Designing a minibinder for a phosphate-binding protein

The target is the phosphate ABC transporter substrate-binding protein of Pseudoalteromonas xiamenensis: MLLSMSPAVSAEVAVIVHPSNNVALDKAEIERIFLGKSKAFSSGETAIPTNLAAGAATRSEFEDKVLGRTSAQVNAYWAKLVFTGKGTKPKELDSDGQVTEFVAGNVGAIAYVAASSVTGNVKVVATF

The starting binder has 64 residues: DEEPPEDMRLTVREARVLLAMSRYRLEHARLSPGKRAFLEATIRYLAKQLRFAKRRVAAGLAPD

Co-folded model of the target and the binder:
Amino acid sequence: MLLSMSPAVSAEVAVIVHPSNNVALDKAEIERIFLGKSKAFSSGETAIPTNLAAGAATRSEFEDKVLGRTSAQVNAYWAKLVFTGKGTKPKELDSDGQVTEFVAGNVGAIAYVAASSVTGNVKVVATF
Amino acid sequence: DEEPPEDMRLTVREARVLLAMSRYRLEHARLSPGKRAFLEATIRYLAKQLRFAKRRVAAGLAPD
Repeated sequence: MLLSMSPAVSAEVAVIVHPSNNVALDKAEIERIFLGKSKAFSSGETAIPTNLAAGAATRSEFEDKVLGRTSAQVNAYWAKLVFTGKGTKPKELDSDGQVTEFVAGNVGAIAYVAASSVTGNVKVVATF
Repeated sequence: DEEPPEDMRLTVREARVLLAMSRYRLEHARLSPGKRAFLEATIRYLAKQLRFAKRRVAAGLAPD
């Protein structure tokens, strides 16, 4: 309860997975998954990274804090991968509610939401 | 500003194609204000990446 009100940070971003997913993830592994450099969790389960829509504030926060990149950098990176046939852009959803619902229904899903948007049907693996 | 990390680098050809595609989309697509602003920022970034890519070619460090 008190951790959700951390005084040292403004809005926190929670990285969430399906509740059956027991993997531990560090920032570097989350980054590899969201940049398409890793296709599976360490368990062997296929990872399905999911984004909020372009322009969402929480997306920009995740990209900055977790990926260490601007939204423009990430967009250009994926545009290159798609253009050269080396990857497929992650699915995009329009709200934190859609994201939590998708993650709760998909065993391989990994996504992010504002920490305040976390529901009891998903598992938080990191906050930033 | 700063040279992009290797995994973010574009060749001159890639940057030109992506810029052209992005500018076309900005002019012709129906975009929400947030998506329009995002695309505009992407175009500014791509123009910068084209300049970096041209520098690498001129320095003999490319093609990338």

The site centers on a helical stretch of the target from S71 to T84, where small alanines lie among N75, Y77, K80 and F83. Target loops add K37, A54 and R69. The binder meets this surface with an N-terminal loop and two helices. Every structure here, and every gain, loss or lack of change, is computed rather than measured.

What does E14A/K35R do to the starting design? Binder E14, in helix 1, forms a salt bridge with target K80, while binder K35, in helix 2, grazes target A54.

Prediction: The pair is expected to reduce affinity. Binder A14 touches target F83, and R35 makes only glancing contacts. The lost salt bridge may contribute, though neither mutation is isolated.

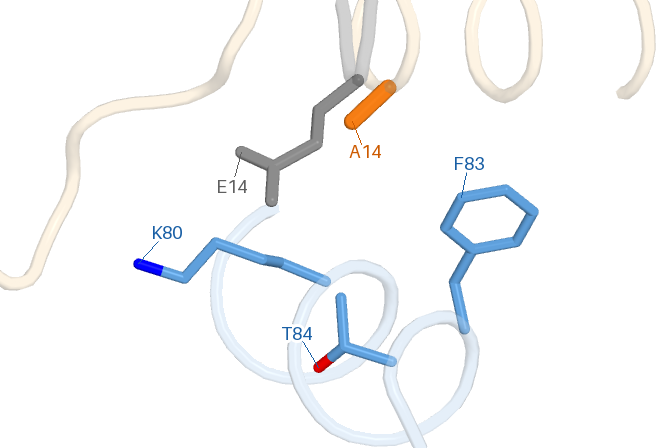
E14A near target K80 and F83, with the old side chain gray, the new one orange and target residues blue. Only one of the repeated predictions is pictured each time, with dashes for its possible hydrogen bonds; the description keeps to bonds found in a majority of the models.

How does L18F/Q49N fare? Binder L18, in helix 1, rests against target A79 and K80; binder Q49 has no lasting contact.

Prediction: Predicted affinity decreases. The new ring also reaches target F83, but may be too bulky to fit well.

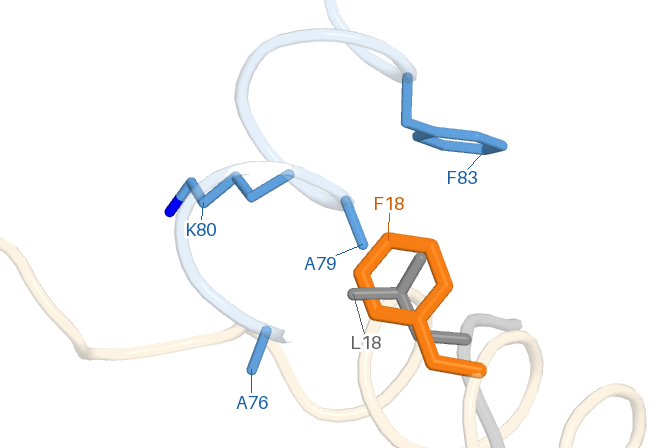
L18F beside target A79, K80 and F83.

What about M8F/P33E? Binder M8, in the loop, lies against target R69, Q73 and Y77; binder P33 is off the interface.

Prediction: Predicted affinity holds about level, so the start remains the running best. Binder F8 adds target L35, while binder D7 loses its salt bridge to target R69, perhaps an even trade.

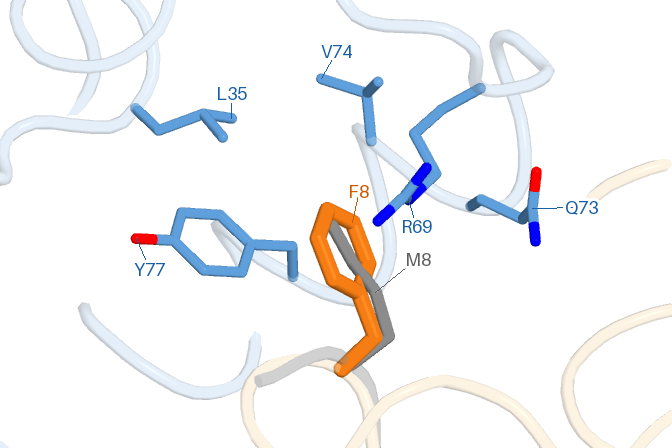
M8F among target L35, R69, Q73 and Y77.

What happens with S22H, at a helix 1 serine with no regular target partner?

Prediction: The mutation is predicted to strengthen binding and joins the running best. Histidine hydrogen-bonds to target N75, probably spanning a gap that serine cannot.

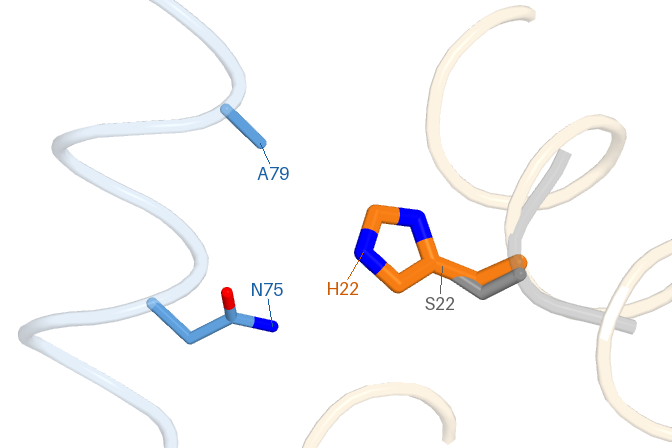
S22H near target N75 and A79.

What follows from D7E/Y45G? Binder D7, in the loop, forms salt bridges with target K37 and R69. Binder Y45, in helix 2, covers target A72, Q73 and A76.

Prediction: Predicted affinity decreases sharply. The binder cannot be placed reliably, so its contacts are unknown. Glycine removes a broad packing surface and tends to loosen helices, though the longer acid could also matter.

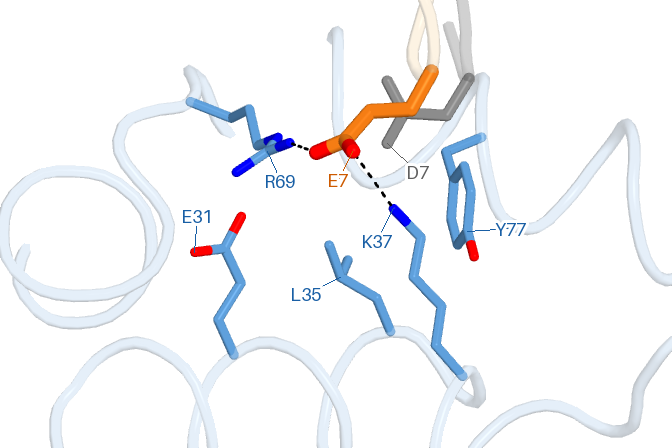
D7E near target K37 and R69.

And L10D/Y45N? Binder L10, in the loop, leans on target K80, and the tyrosine again starts against target A72, Q73 and A76.

Prediction: This design is predicted to destabilize the complex greatly, and no dependable arrangement emerges. Both mutations put small polar groups where larger side chains packed, plausibly sacrificing buried nonpolar surface.

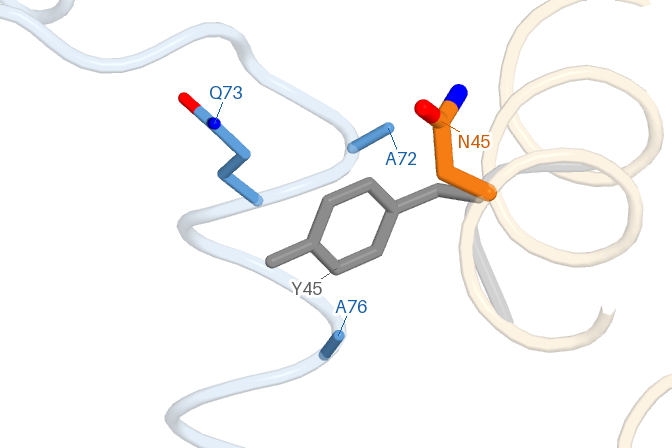
Y45N, overlaid on the earlier design's pose, with target A72, Q73 and A76.

How does L18K/Y45M compare? In the running best, binder L18 contacts target A79, K80 and F83, and binder Y45 keeps the same partners.

Prediction: A large decrease in affinity is expected, again with the binder's placement uncertain. Lysine may be repelled by target K80, and methionine may be a poor substitute for a flat ring.

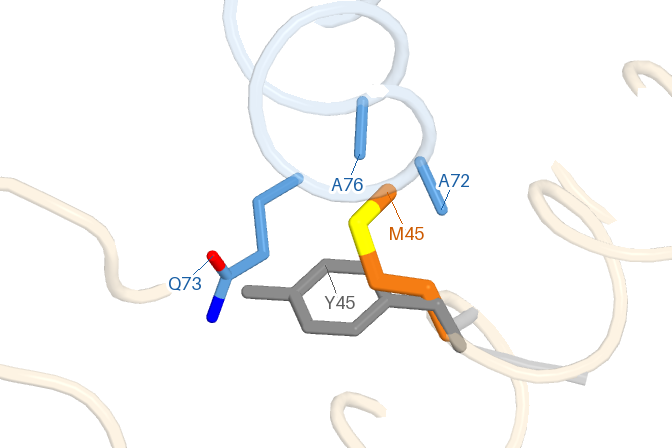
Y45M, overlaid on the earlier design's pose, with target A72, Q73 and A76.

What does E14D/F38Y bring? Binder E14 pairs with target K80, and binder F38, in helix 2, sits against target A54, S71 and N75.

Prediction: The pair is predicted to weaken binding. Tyrosine keeps those contacts and hydrogen-bonds to target N75, but aspartate scarcely reaches target K80. The lost salt bridge or the extra bulk at 38 may outweigh the new bond.

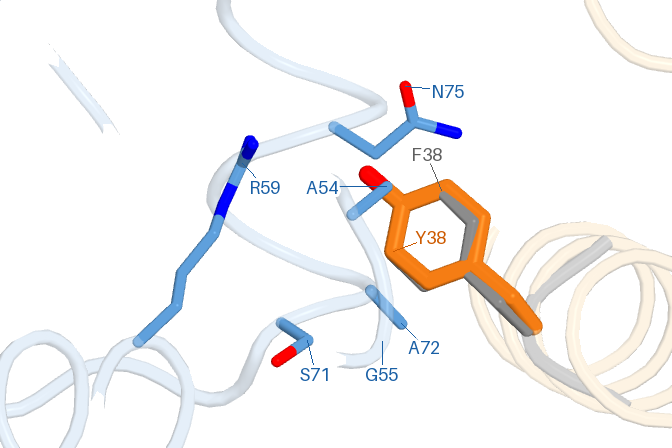
F38Y beside target A54, S71 and N75.

What comes of D7T/M8Q in the loop? Binder D7 pairs with target K37 and R69, while binder M8 touches target R69 and Y77.

Prediction: Predicted affinity decreases. Threonine finds no steady partner and glutamine only brushes target R69, suggesting that the loop relies on charge pairing, nonpolar packing or both.

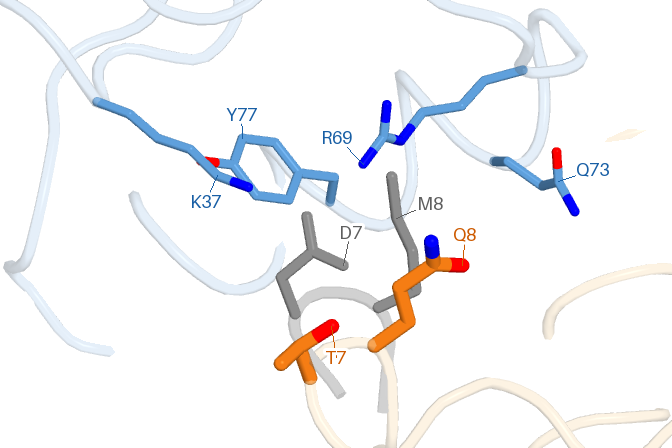
D7T/M8Q with target K37, R69 and Y77.

Where does M8F/F38L lead? The methionine contacts target R69 and Y77, and the phenylalanine at 38 contacts target A54, S71 and N75.

Prediction: Predicted affinity increases greatly, and both mutations enter the running best. Binder F8 adds target Q73, binder L38 keeps the old ring's partners, and binder T42 and L46 now meet target A76. The links from binder D7 to target R69 and binder H22 to target N75 are lost. The smaller leucine may let helix 2 settle closer. M8F made little difference alongside P33E, which hints at a role for F38L without isolating it.

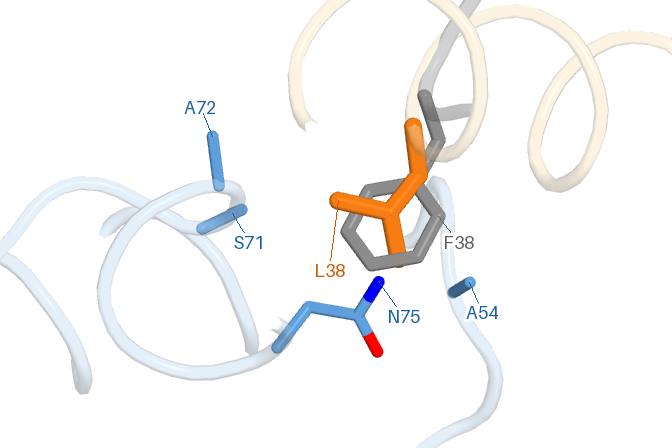
F38L beside target A54, S71 and N75.

What is the effect of L46P, at a helix 2 leucine touching target A76?

Prediction: It is predicted to destabilize the complex severely, leaving no trustworthy binding geometry. Proline lacks the backbone hydrogen that helices use for bonding and probably distorts this one.

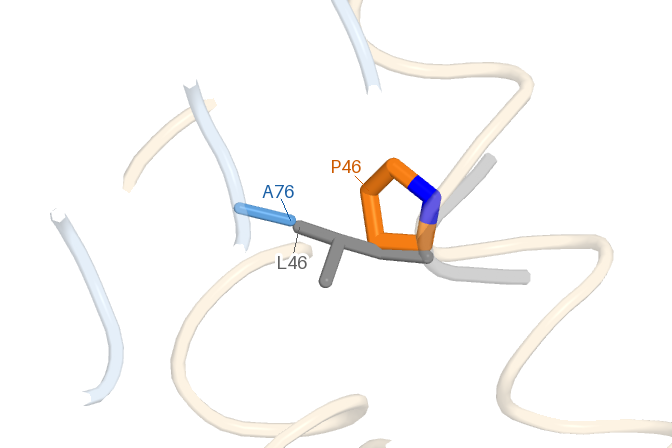
L46P next to target A76.

How about P5K/L18P? Binder P5, in the loop, skims target R69, and binder L18 lies against target A79, K80 and F83.

Prediction: These mutations are expected to reduce affinity greatly. Binder K5 still only skims the arginine, while binder P18 retains just target A79. Lost packing and a disturbed helix 1 are likely causes.

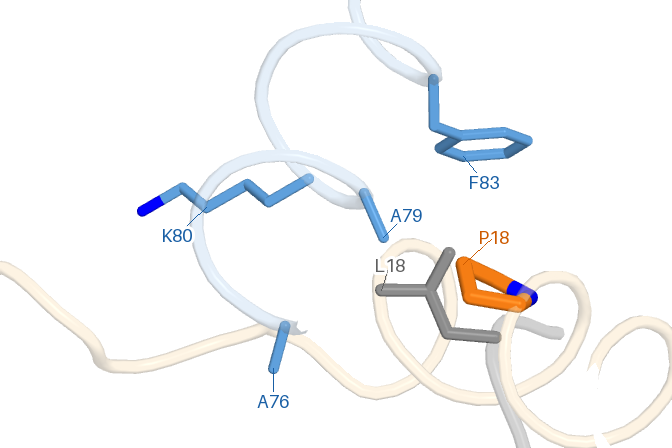
L18P near target A79, K80 and F83.

What does L10F/L38D do? Binder L10 touches target K80, and binder L38 touches target A54, S71 and N75.

Prediction: Expected affinity is about the same, and the pair is not kept. Binder F10 adds target A76, which binder T42 loses, and D38 swaps packing for a hydrogen bond to target N75. Gains and losses may cancel.

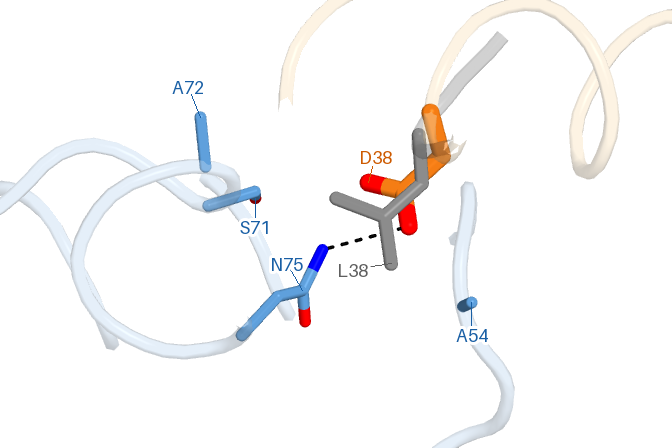
L38D with target A54, S71 and N75.

What if L46F replaces the leucine facing target A76?

Prediction: It is predicted to weaken binding. The ring meets the same alanine, so the contacts offer no explanation; leucine may simply fit better.

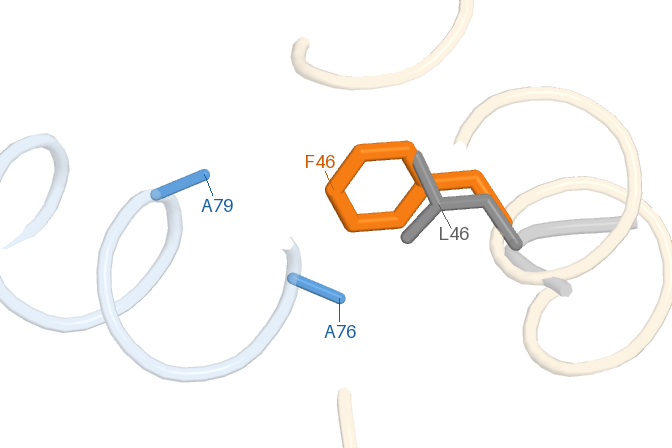
L46F near target A76 and A79.

What changes with E14S? Binder E14 now rests on target K80 without a salt bridge.

Prediction: Predicted affinity is essentially unchanged, and the running best stands. Serine has no lasting contact, suggesting that glutamate's packing alone contributes little.

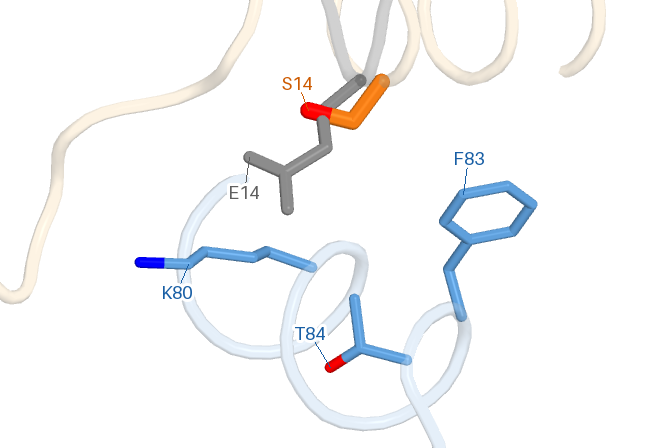
E14S near target K80, F83 and T84.

How does L39T/D64E fare? Neither binder L39, in helix 2, nor D64, at its C terminus, steadily contacts the target.

Prediction: The pair is expected to enhance affinity and is carried forward. Neither new residue engages the target, and binder T42 loses its packing against target N75, so the contacts do not explain the gain.

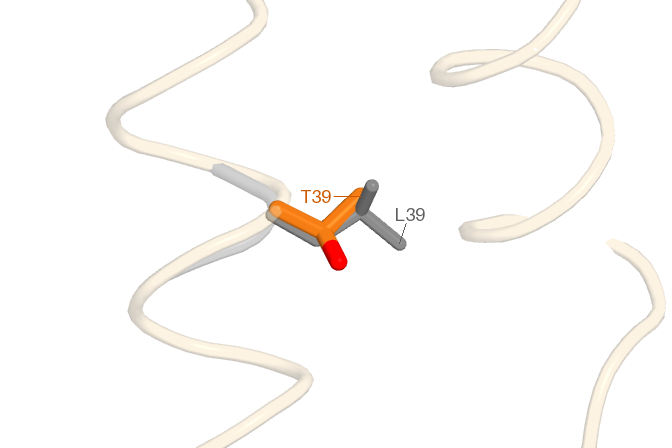
L39T, with no target residue close enough to draw.

What does K35R do alone, at the binder lysine that grazes target A54?

Prediction: Predicted affinity stays about level, and the lysine is retained. Arginine settles against target A54 and forms a salt bridge with target E92, but repulsion from target R59 and K89 may offset this.

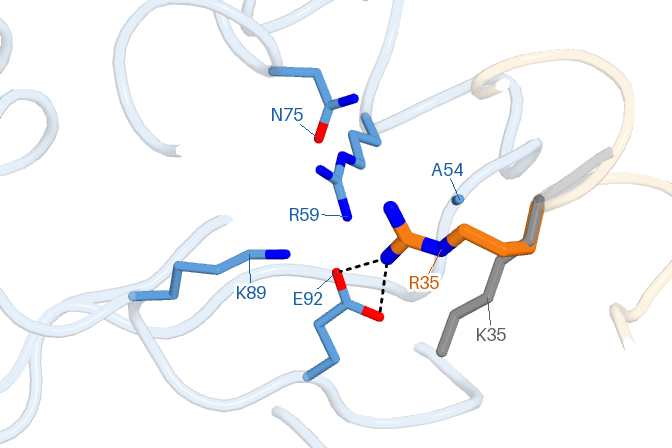
K35R among target A54, R59, K89 and E92.

The best design overall, M8F/S22H/F38L/L39T/D64E, has a confidently modelled interface and far higher predicted affinity than the start: DEEPPEDFRLTVREARVLLAMHRYRLEHARLSPGKRALTEATIRYLAKQLRFAKRRVAAGLAPE

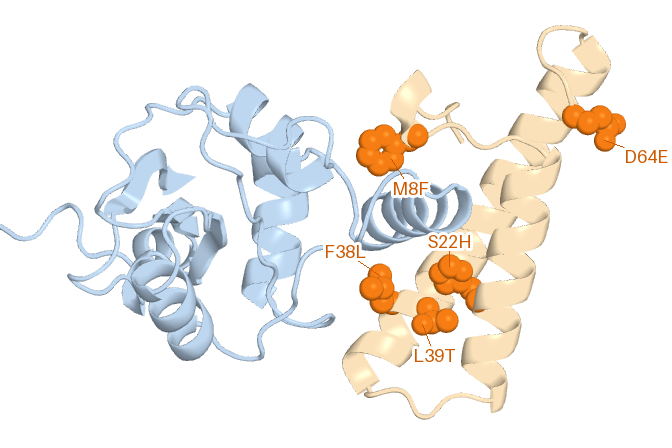
The final complex, with the target pale blue, the binder pale orange and the mutated side chains as orange spheres.

The predictions favor nonpolar packing along the target's alanine-rich helix. Binder L18 covers target A79, K80 and F83, with binder V17 also on that phenylalanine. Binder Y45 covers target A72, Q73 and A76, joined at A76 by binder L46. The tyrosine appears important, although it is never mutated alone. At binder position 38 the favored design has leucine instead of a ring, and aspartate is tolerated alongside L10F.

In the binder's loop, the favored arrangement pairs D7 with target K37 and sets a hydrophobic residue at 8 against target L35, R69, Q73 and Y77. The backbone of binder R9 hydrogen-bonds to target K80. Short or ring-shaped polar side chains serve target N75, which bonds to both binder T42 and H22 in the final model.

The predictions argue against proline in the contacting helices, phenylalanine at binder positions 18 and 46, replacing Y45, and stripping the loop of both its acid at 7 and its hydrophobic side chain at 8.